Engineer: The target is amicyanin from Rhodanobacter: MKKTMTLPNIRRYGMSCMTACLWLLSATFSVQASTPTQGVDISKMAFRPGDMTVKPGTKVTWTNRDQIPHTVTSKDKGGVLTSQGLDTGDSYSYTFTQPGDYVYFCTVHPFMIGVVHVRK

The starting design is an antibody Fv: VH: EVQLVESGAEVKKPGASVKVSCKASGYNFNQGLLHWVRQAPGQRLEWMGWILPLLGVAKYSQKFQDRVTITRDTSASTAYMELSSLRSEDTAIYYCARGGGFLPPYEPPLNHEDIDYWGQGTLVTVSS VL: QSALTQPASVSGSPGQSITISCTGTSSVFGKHNALSWFQQHPGKAPKLMLYDGTNRFSGVSSRFSGSKSGNTASLTISGLQAEDEADYYCSSLASDPTVVFGGGTKLTVL

A model of the two together, with the target as the first chain:
Amino acid sequence: MKKTMTLPNIRRYGMSCMTACLWLLSATFSVQASTPTQGVDISKMAFRPGDMTVKPGTKVTWTNRDQIPHTVTSKDKGGVLTSQGLDTGDSYSYTFTQPGDYVYFCTVHPFMIGVVHVRK
Amino acid sequence: EVQLVESGAEVKKPGASVKVSCKASGYNFNQGLLHWVRQAPGQRLEWMGWILPLLGVAKYSQKFQDRVTITRDTSASTAYMELSSLRSEDTAIYYCARGGGFLPPYEPPLNHEDIDYWGQGTLVTVSS
Amino acid sequence: QSALTQPASVSGSPGQSITISCTGTSSVFGKHNALSWFQQHPGKAPKLMLYDGTNRFSGVSSRFSGSKSGNTASLTISGLQAEDEADYYCSSLASDPTVVFGGGTKLTVL
Repeated sequence: MKKTMTLPNIRRYGMSCMTACLWLLSATFSVQASTPTQGVDISKMAFRPGDMTVKPGTKVTWTNRDQIPHTVTSKDKGGVLTSQGLDTGDSYSYTFTQPGDYVYFCTVHPFMIGVVHVRK
Repeated sequence: EVQLVESGAEVKKPGASVKVSCKASGYNFNQGLLHWVRQAPGQRLEWMGWILPLLGVAKYSQKFQDRVTITRDTSASTAYMELSSLRSEDTAIYYCARGGGFLPPYEPPLNHEDIDYWGQGTLVTVSS
Repeated sequence: QSALTQPASVSGSPGQSITISCTGTSSVFGKHNALSWFQQHPGKAPKLMLYDGTNRFSGVSSRFSGSKSGNTASLTISGLQAEDEADYYCSSLASDPTVVFGGGTKLTVL
């Protein structure tokens, strides 16, 4: 029966399979921009910079440049910043995803205070 | 303008306690350390301790740590220094003084450890 | 004894330059550089003159300058004036983070 061969093989075949594959391949080839990064140096008993503003998705890295240990610890109990003791050259990183103000300090030297403002 | 206003002069007997207050205005009270420094007549400045009002954490001079307590009331922008077991050699002027701010928003170039503004001083006289 | 040592007194004539020294240990100096200088006139609270070793506080005359070399800091007053007659203190943040004051220096202007 010749009529079944001409039924819309092209519509069903070309539209469903090729469109879905192309869109899936396009979605999988979407290159995410590299994660924005910012550095904070811990030196001379201070966070440098002590006040910074970043966009959501930014990874912040603290690096201890002092010869004495420091921490990066949220002011609020249960907060997201919870470093271990950082010896000279040690680093601690956190990626901020939620907008807000994140106040932190050094538990060894509590007058060392910083803030990260996360803003769109 | 930054101001630190201390409580009035006190006369005490040996063995008593004294509590001096320091009311801050003209800045964010949480921005930096608040220090207590005393000076006996004709003598040098002696640092007694600091408090960080934001956290309520205090650090004391080893000389005074057994007898001094530094506290604050953030709702009143006021710090307190209490010295117990008073002796005649505790006769002095007691100053409160602001450390420079490092809390955002902060005012460079000062760091939180620099003492910049002082109260008028509180005379405490200890006599029998 | 203070961990910061100052001369008990210095003197100078109007128009001269004088230097007041402040000597500490490496635990007080070489690690933090949070050194300040204060001027105190009789019956008044101390006034911040210099911070971080060399920086003048707001409103302080350029006649006041500071330097630091090793474990010694210096306050230099040029063009000495009668109103400079006062007590001068250095202070520093120690590493345990306590504050230390020097013994003070009485400056007399002759």

How does it sit?

Analyst: Binder residues carry VH or VL here, all others are the target's, and numbering is sequential along each chain. VH Leu33, VH Trp50, VH His112, VL Leu93 and VL Pro97 surround Phe111, on a target loop. CDR-H2 also covers Lys75, Phe105, Pro110 and Ile113, while CDR-H3 reaches the strand residues Asp51, Ile113 and Val115. All structures and binding effects are computed estimates, untested by experiment.

Engineer: Quick check on VH F102G: gain, loss, or wash?

Analyst: A predicted gain, so this mutant becomes the parent. The CDR-H3 phenylalanine rests against Ile113, whereas glycine forms a backbone-to-backbone hydrogen bond with Phe111, and VH Leu54 picks up Ile113. Glycine's small size and flexibility probably let the loop settle closer.

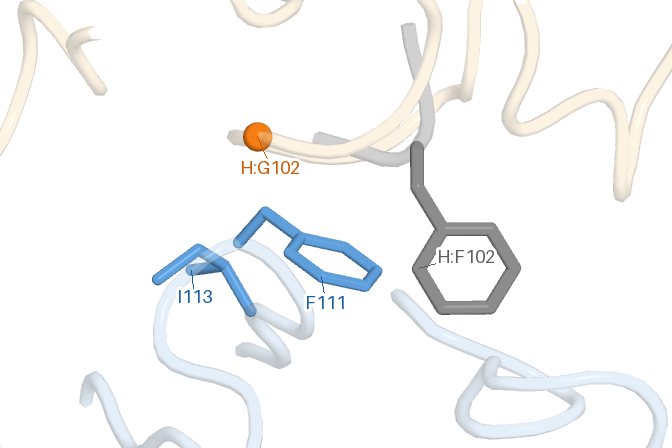
VH F102G near Phe111 and Ile113, with the old binder laid onto the new pose, the old side chain gray, the new orange and target residues blue. Dashes in these pictures mark polar contacts in a single prediction; only those that persist from model to model count as bonds in the text.

Engineer: If the parent acquires VH A58T, which way does binding move?

Analyst: Upward, by prediction, and the mutation is kept. Neither residue at this CDR-H2 position touches the target steadily. Elsewhere, VL Lys31 gains Ile68 and VH Pro104 loses Ile113, which doesn't clearly explain the improvement.

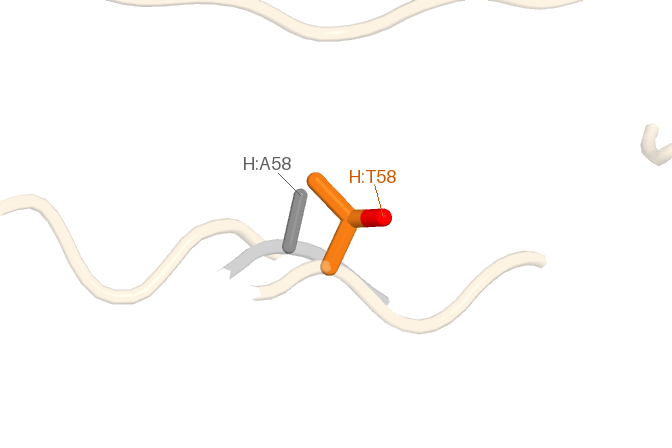
VH A58T, with no target residue close enough to draw.

Engineer: How would you describe the impact of VH P109D?

Analyst: Strongly negative in the prediction, so the parent stays. This CDR-H3 proline has no steady target contact, yet the mutant cannot be placed reliably. Proline's rigidity may support the loop's shape in this particular parent.

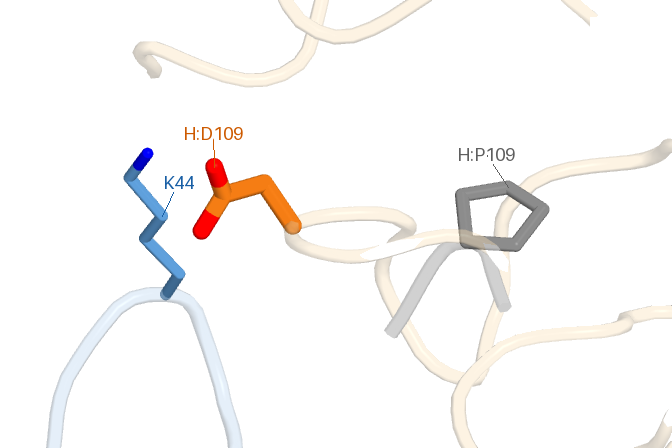
VH P109D near Lys44, laid onto the parent's pose.

Engineer: Does VH Y106N make the binder less effective?

Analyst: Yes, predicted binding is far weaker, and tyrosine stays. It lies against Gly50 and hydrogen-bonds to the backbone of Ile113, while the mutant's pose is uncertain. Asparagine is probably too short to provide both interactions from CDR-H3.

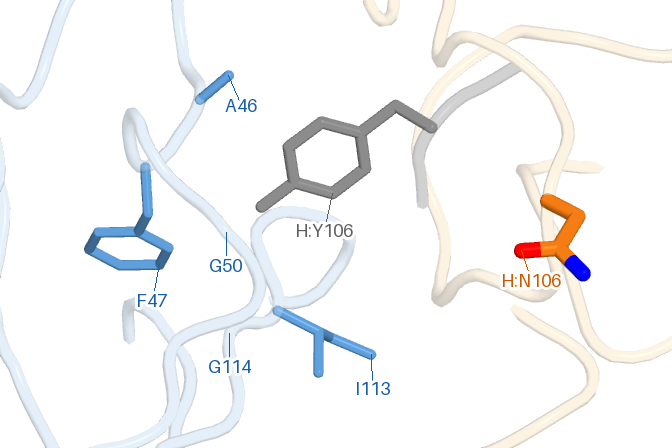
VH Y106N near Ala46, Gly50 and Ile113, laid onto the parent's pose.

Engineer: Explain what VL L93Y does to binding.

Analyst: It is expected to impair binding severely and is dropped. The CDR-L3 leucine nestles against Met45 and Phe111; with tyrosine, no dependable pose emerges. A larger ring with a polar tip may not fit this hydrophobic spot.

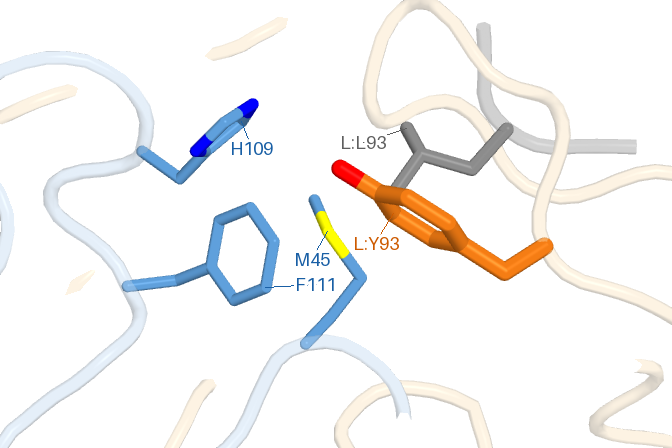
VL L93Y near Met45, His109 and Phe111.

Engineer: What would you expect VH G102Y to do to binding strength, if anything?

Analyst: I expect it to weaken binding, so glycine remains. Tyrosine still hydrogen-bonds to the Phe111 backbone, but VH Pro104 loses Gly50 and Asp51, and VH Tyr106 loses Gly50. Restoring bulk seems to pull the neighboring stretch of CDR-H3 away.

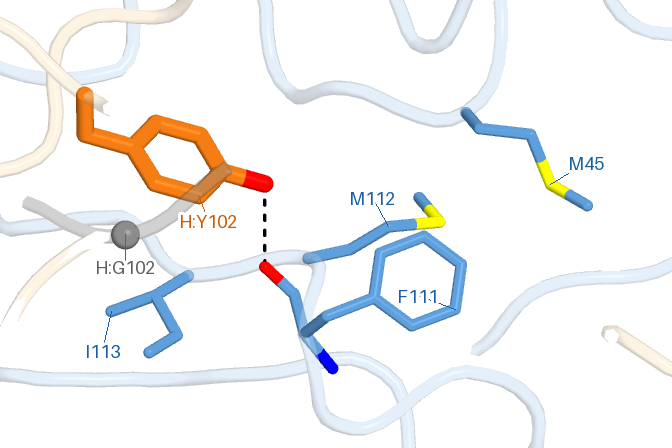
VH G102Y near Met45, Phe111, Met112 and Ile113, with the old binder laid onto the new pose.

Engineer: VH L52K: gain, loss, or wash?

Analyst: A large predicted loss, leaving the parent unchanged. The CDR-H2 leucine touches Phe111, and the lysine mutant has no trustworthy placement. Burying a charge beside that ring is probably costly.

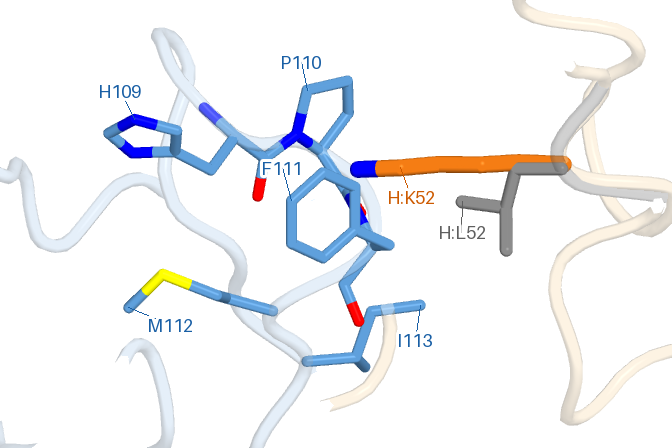
VH L52K near Pro110, Phe111 and Ile113, laid onto the parent's pose.

Engineer: Suppose the parent acquires VH G102H + VH H112W. Where does binding go?

Analyst: Downward in the model, and neither is kept. VH His102 loses glycine's hydrogen bond to Phe111. VH Trp112 retains histidine's Phe111 contact and its bond to the Met45 backbone, but no longer nestles against Met45 and Met112. VH Pro104 also loses Gly50, Asp51 and Val115. That resembles VH G102Y, although either mutation could be responsible.

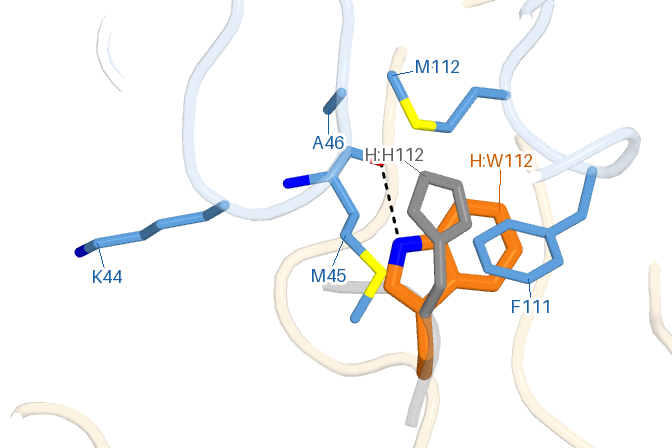
VH H112W near Met45, Phe111 and Met112.

Engineer: What is the impact of VH L52V + VL K31F?

Analyst: Positive, as modeled, making this the parent. Valine keeps leucine's Phe111 contact and adds Pro110, while nearby VH Leu54 gains Lys75 and VH Leu55 gains Phe105 and Pro110. In CDR-L1, phenylalanine meets Ile68 as lysine does, though VL Ser95 loses Ile68 and a hydrogen bond to His109. A snugger CDR-H2 or a more hydrophobic partner for Ile68 could explain the gain; the pair doesn't separate them.

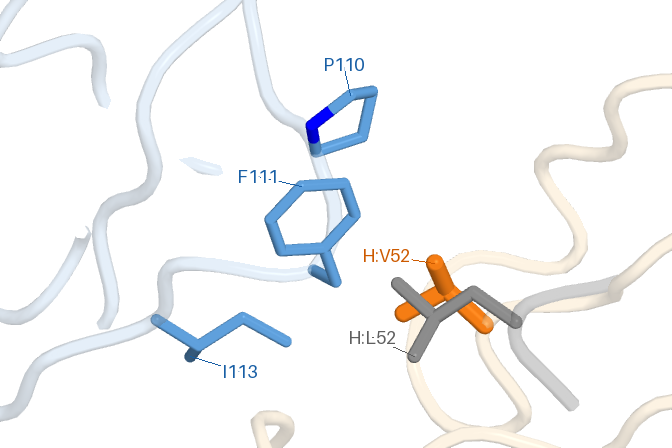
VH L52V near Pro110, Phe111 and Ile113.

Engineer: Does VH L33T + VH L110V render the binder less effective?

Analyst: Yes, by prediction, so both are dropped. Threonine in CDR-H1 still touches Phe111, and VH position 110 has no steady contact either way. The pose shifts, and VH Pro104 loses Gly50. Smaller, more polar threonine may cover the ring less well, but its effect isn't isolated.

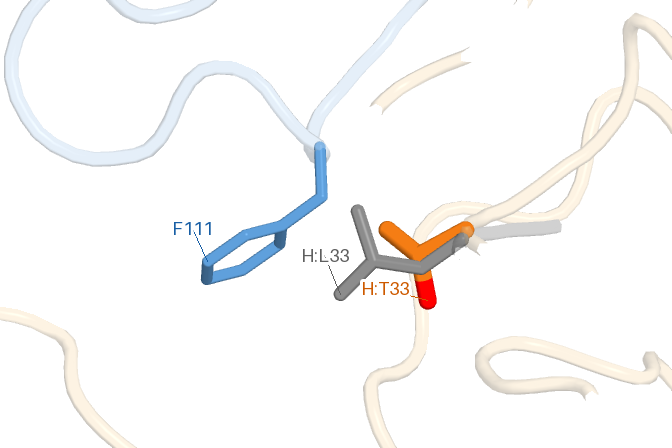
VH L33T beside Phe111.

Engineer: Explain how VH G101T affects binding.

Analyst: It impairs modeled binding and is not carried forward. This CDR-H3 glycine only grazes Phe111, and threonine makes no lasting contact. The binder shifts: despite some new contacts, VH Trp50 loses Pro110 and VH Pro104 loses Gly50 and Asp51. A branched side chain may distort the loop.

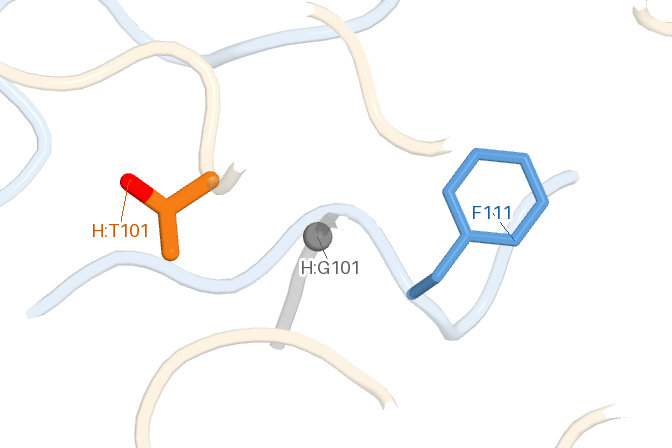
VH G101T beside Phe111.

Engineer: What, if anything, should VH G102P do to binding strength?

Analyst: Weaken it, according to the prediction, so glycine stays. The hydrogen bond to Phe111 disappears, the pose moves, and VH Pro104 leaves Gly50 and Asp51. Proline restricts the backbone and lacks an amide hydrogen, and either could matter.

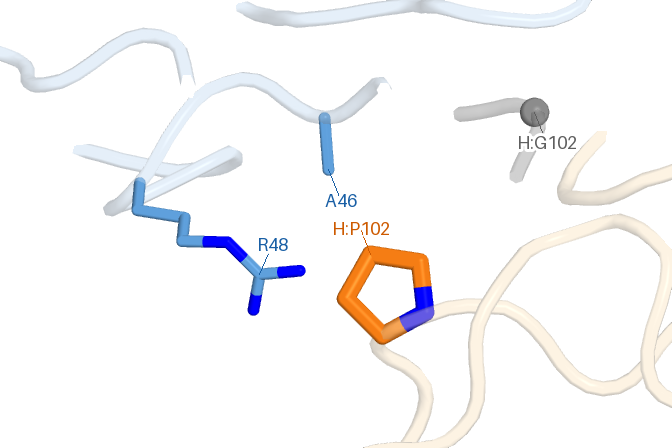
VH G102P near Ala46 and Arg48, with the old binder laid onto the new pose.

Engineer: Is VH H112P + VL P97N a gain, a loss, or a wash?

Analyst: A computed gain, and both join the parent. VH Pro112 keeps histidine's contact with Phe111. VL Asn97 also stays against that ring, trading proline's His109 contact for a hydrogen bond to the Val108 backbone. The pose shifts, bringing VH Tyr106 against Asp51, Ile113 and Val115 while some other contacts lapse. The new bond may help, but neither mutation can be credited alone.

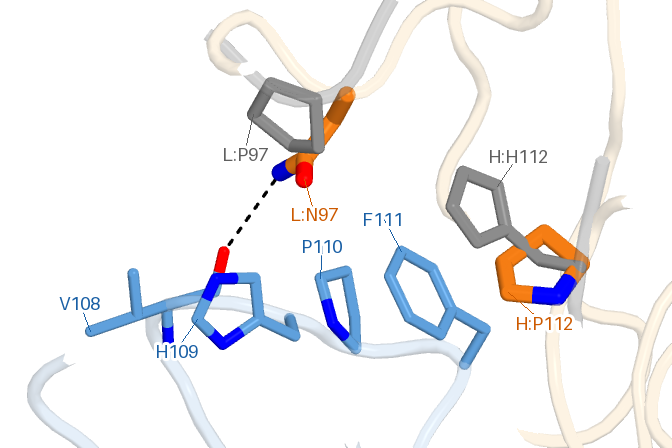
VL P97N + VH H112P near Val108, His109, Pro110 and Phe111.

Engineer: If this parent acquires VH P109D, which way does binding move?

Analyst: Upward in the prediction, and it is kept. Where proline has no steady contact, aspartate forms a salt bridge with Arg48. VH Gly102 recovers its bond to Phe111 and VH Leu55 gains Lys75 and Ile113, though VH Tyr106 gives up its recent gains. The same mutation fares far worse in the earlier parent, so the intervening changes presumably bring Arg48 within reach.

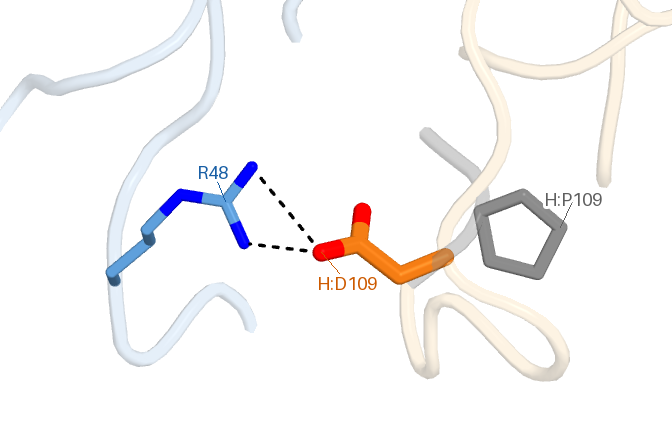
VH P109D beside Arg48.

Engineer: Which design comes out best overall?

Analyst: That mutant, with far better predicted binding than the start. It carries VH L52V + A58T + F102G + P109D + H112P and VL K31F + P97N.

Its sequence is: VH: EVQLVESGAEVKKPGASVKVSCKASGYNFNQGLLHWVRQAPGQRLEWMGWIVPLLGVTKYSQKFQDRVTITRDTSASTAYMELSSLRSEDTAIYYCARGGGGLPPYEPDLNPEDIDYWGQGTLVTVSS VL: QSALTQPASVSGSPGQSITISCTGTSSVFGFHNALSWFQQHPGKAPKLMLYDGTNRFSGVSSRFSGSKSGNTASLTISGLQAEDEADYYCSSLASDNTVVFGGGTKLTVL

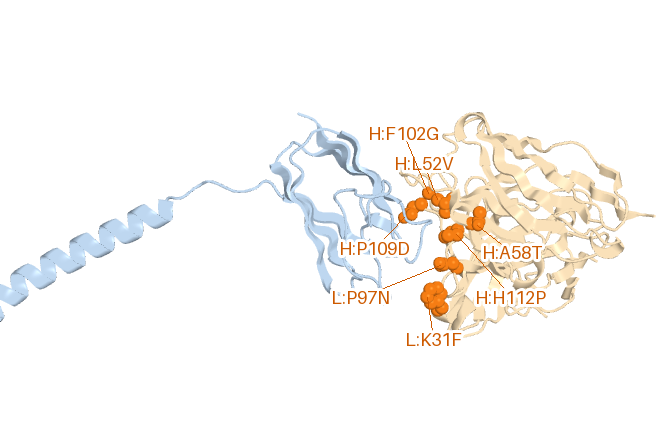
The final complex, with the target pale blue, the binder pale orange and side chains that differ from the start as orange spheres.

Engineer: What does this target want from a binder?

Analyst: The predictions favor a hydrophobic enclosure for Phe111, built from VH Leu33, VH Trp50, VH Val52, VH Pro112 and VL Leu93. Nonpolar VH Leu54, VH Leu55 and VH Val57 cover the patch around Pro110 and Ile113, and VL Phe31 meets Ile68. In CDR-H3, they favor glycines at VH 101 and 102, with VH Pro104 and VH Tyr106 along the strands. Polar groups suit places with a partner: VL Asn97 at the Val108 backbone, and VH Asp109 when it can reach Arg48. They disfavor lysine at VH 52, tyrosine at VL 93, shortening VH Tyr106 to asparagine, and bulk or rigidity at either glycine.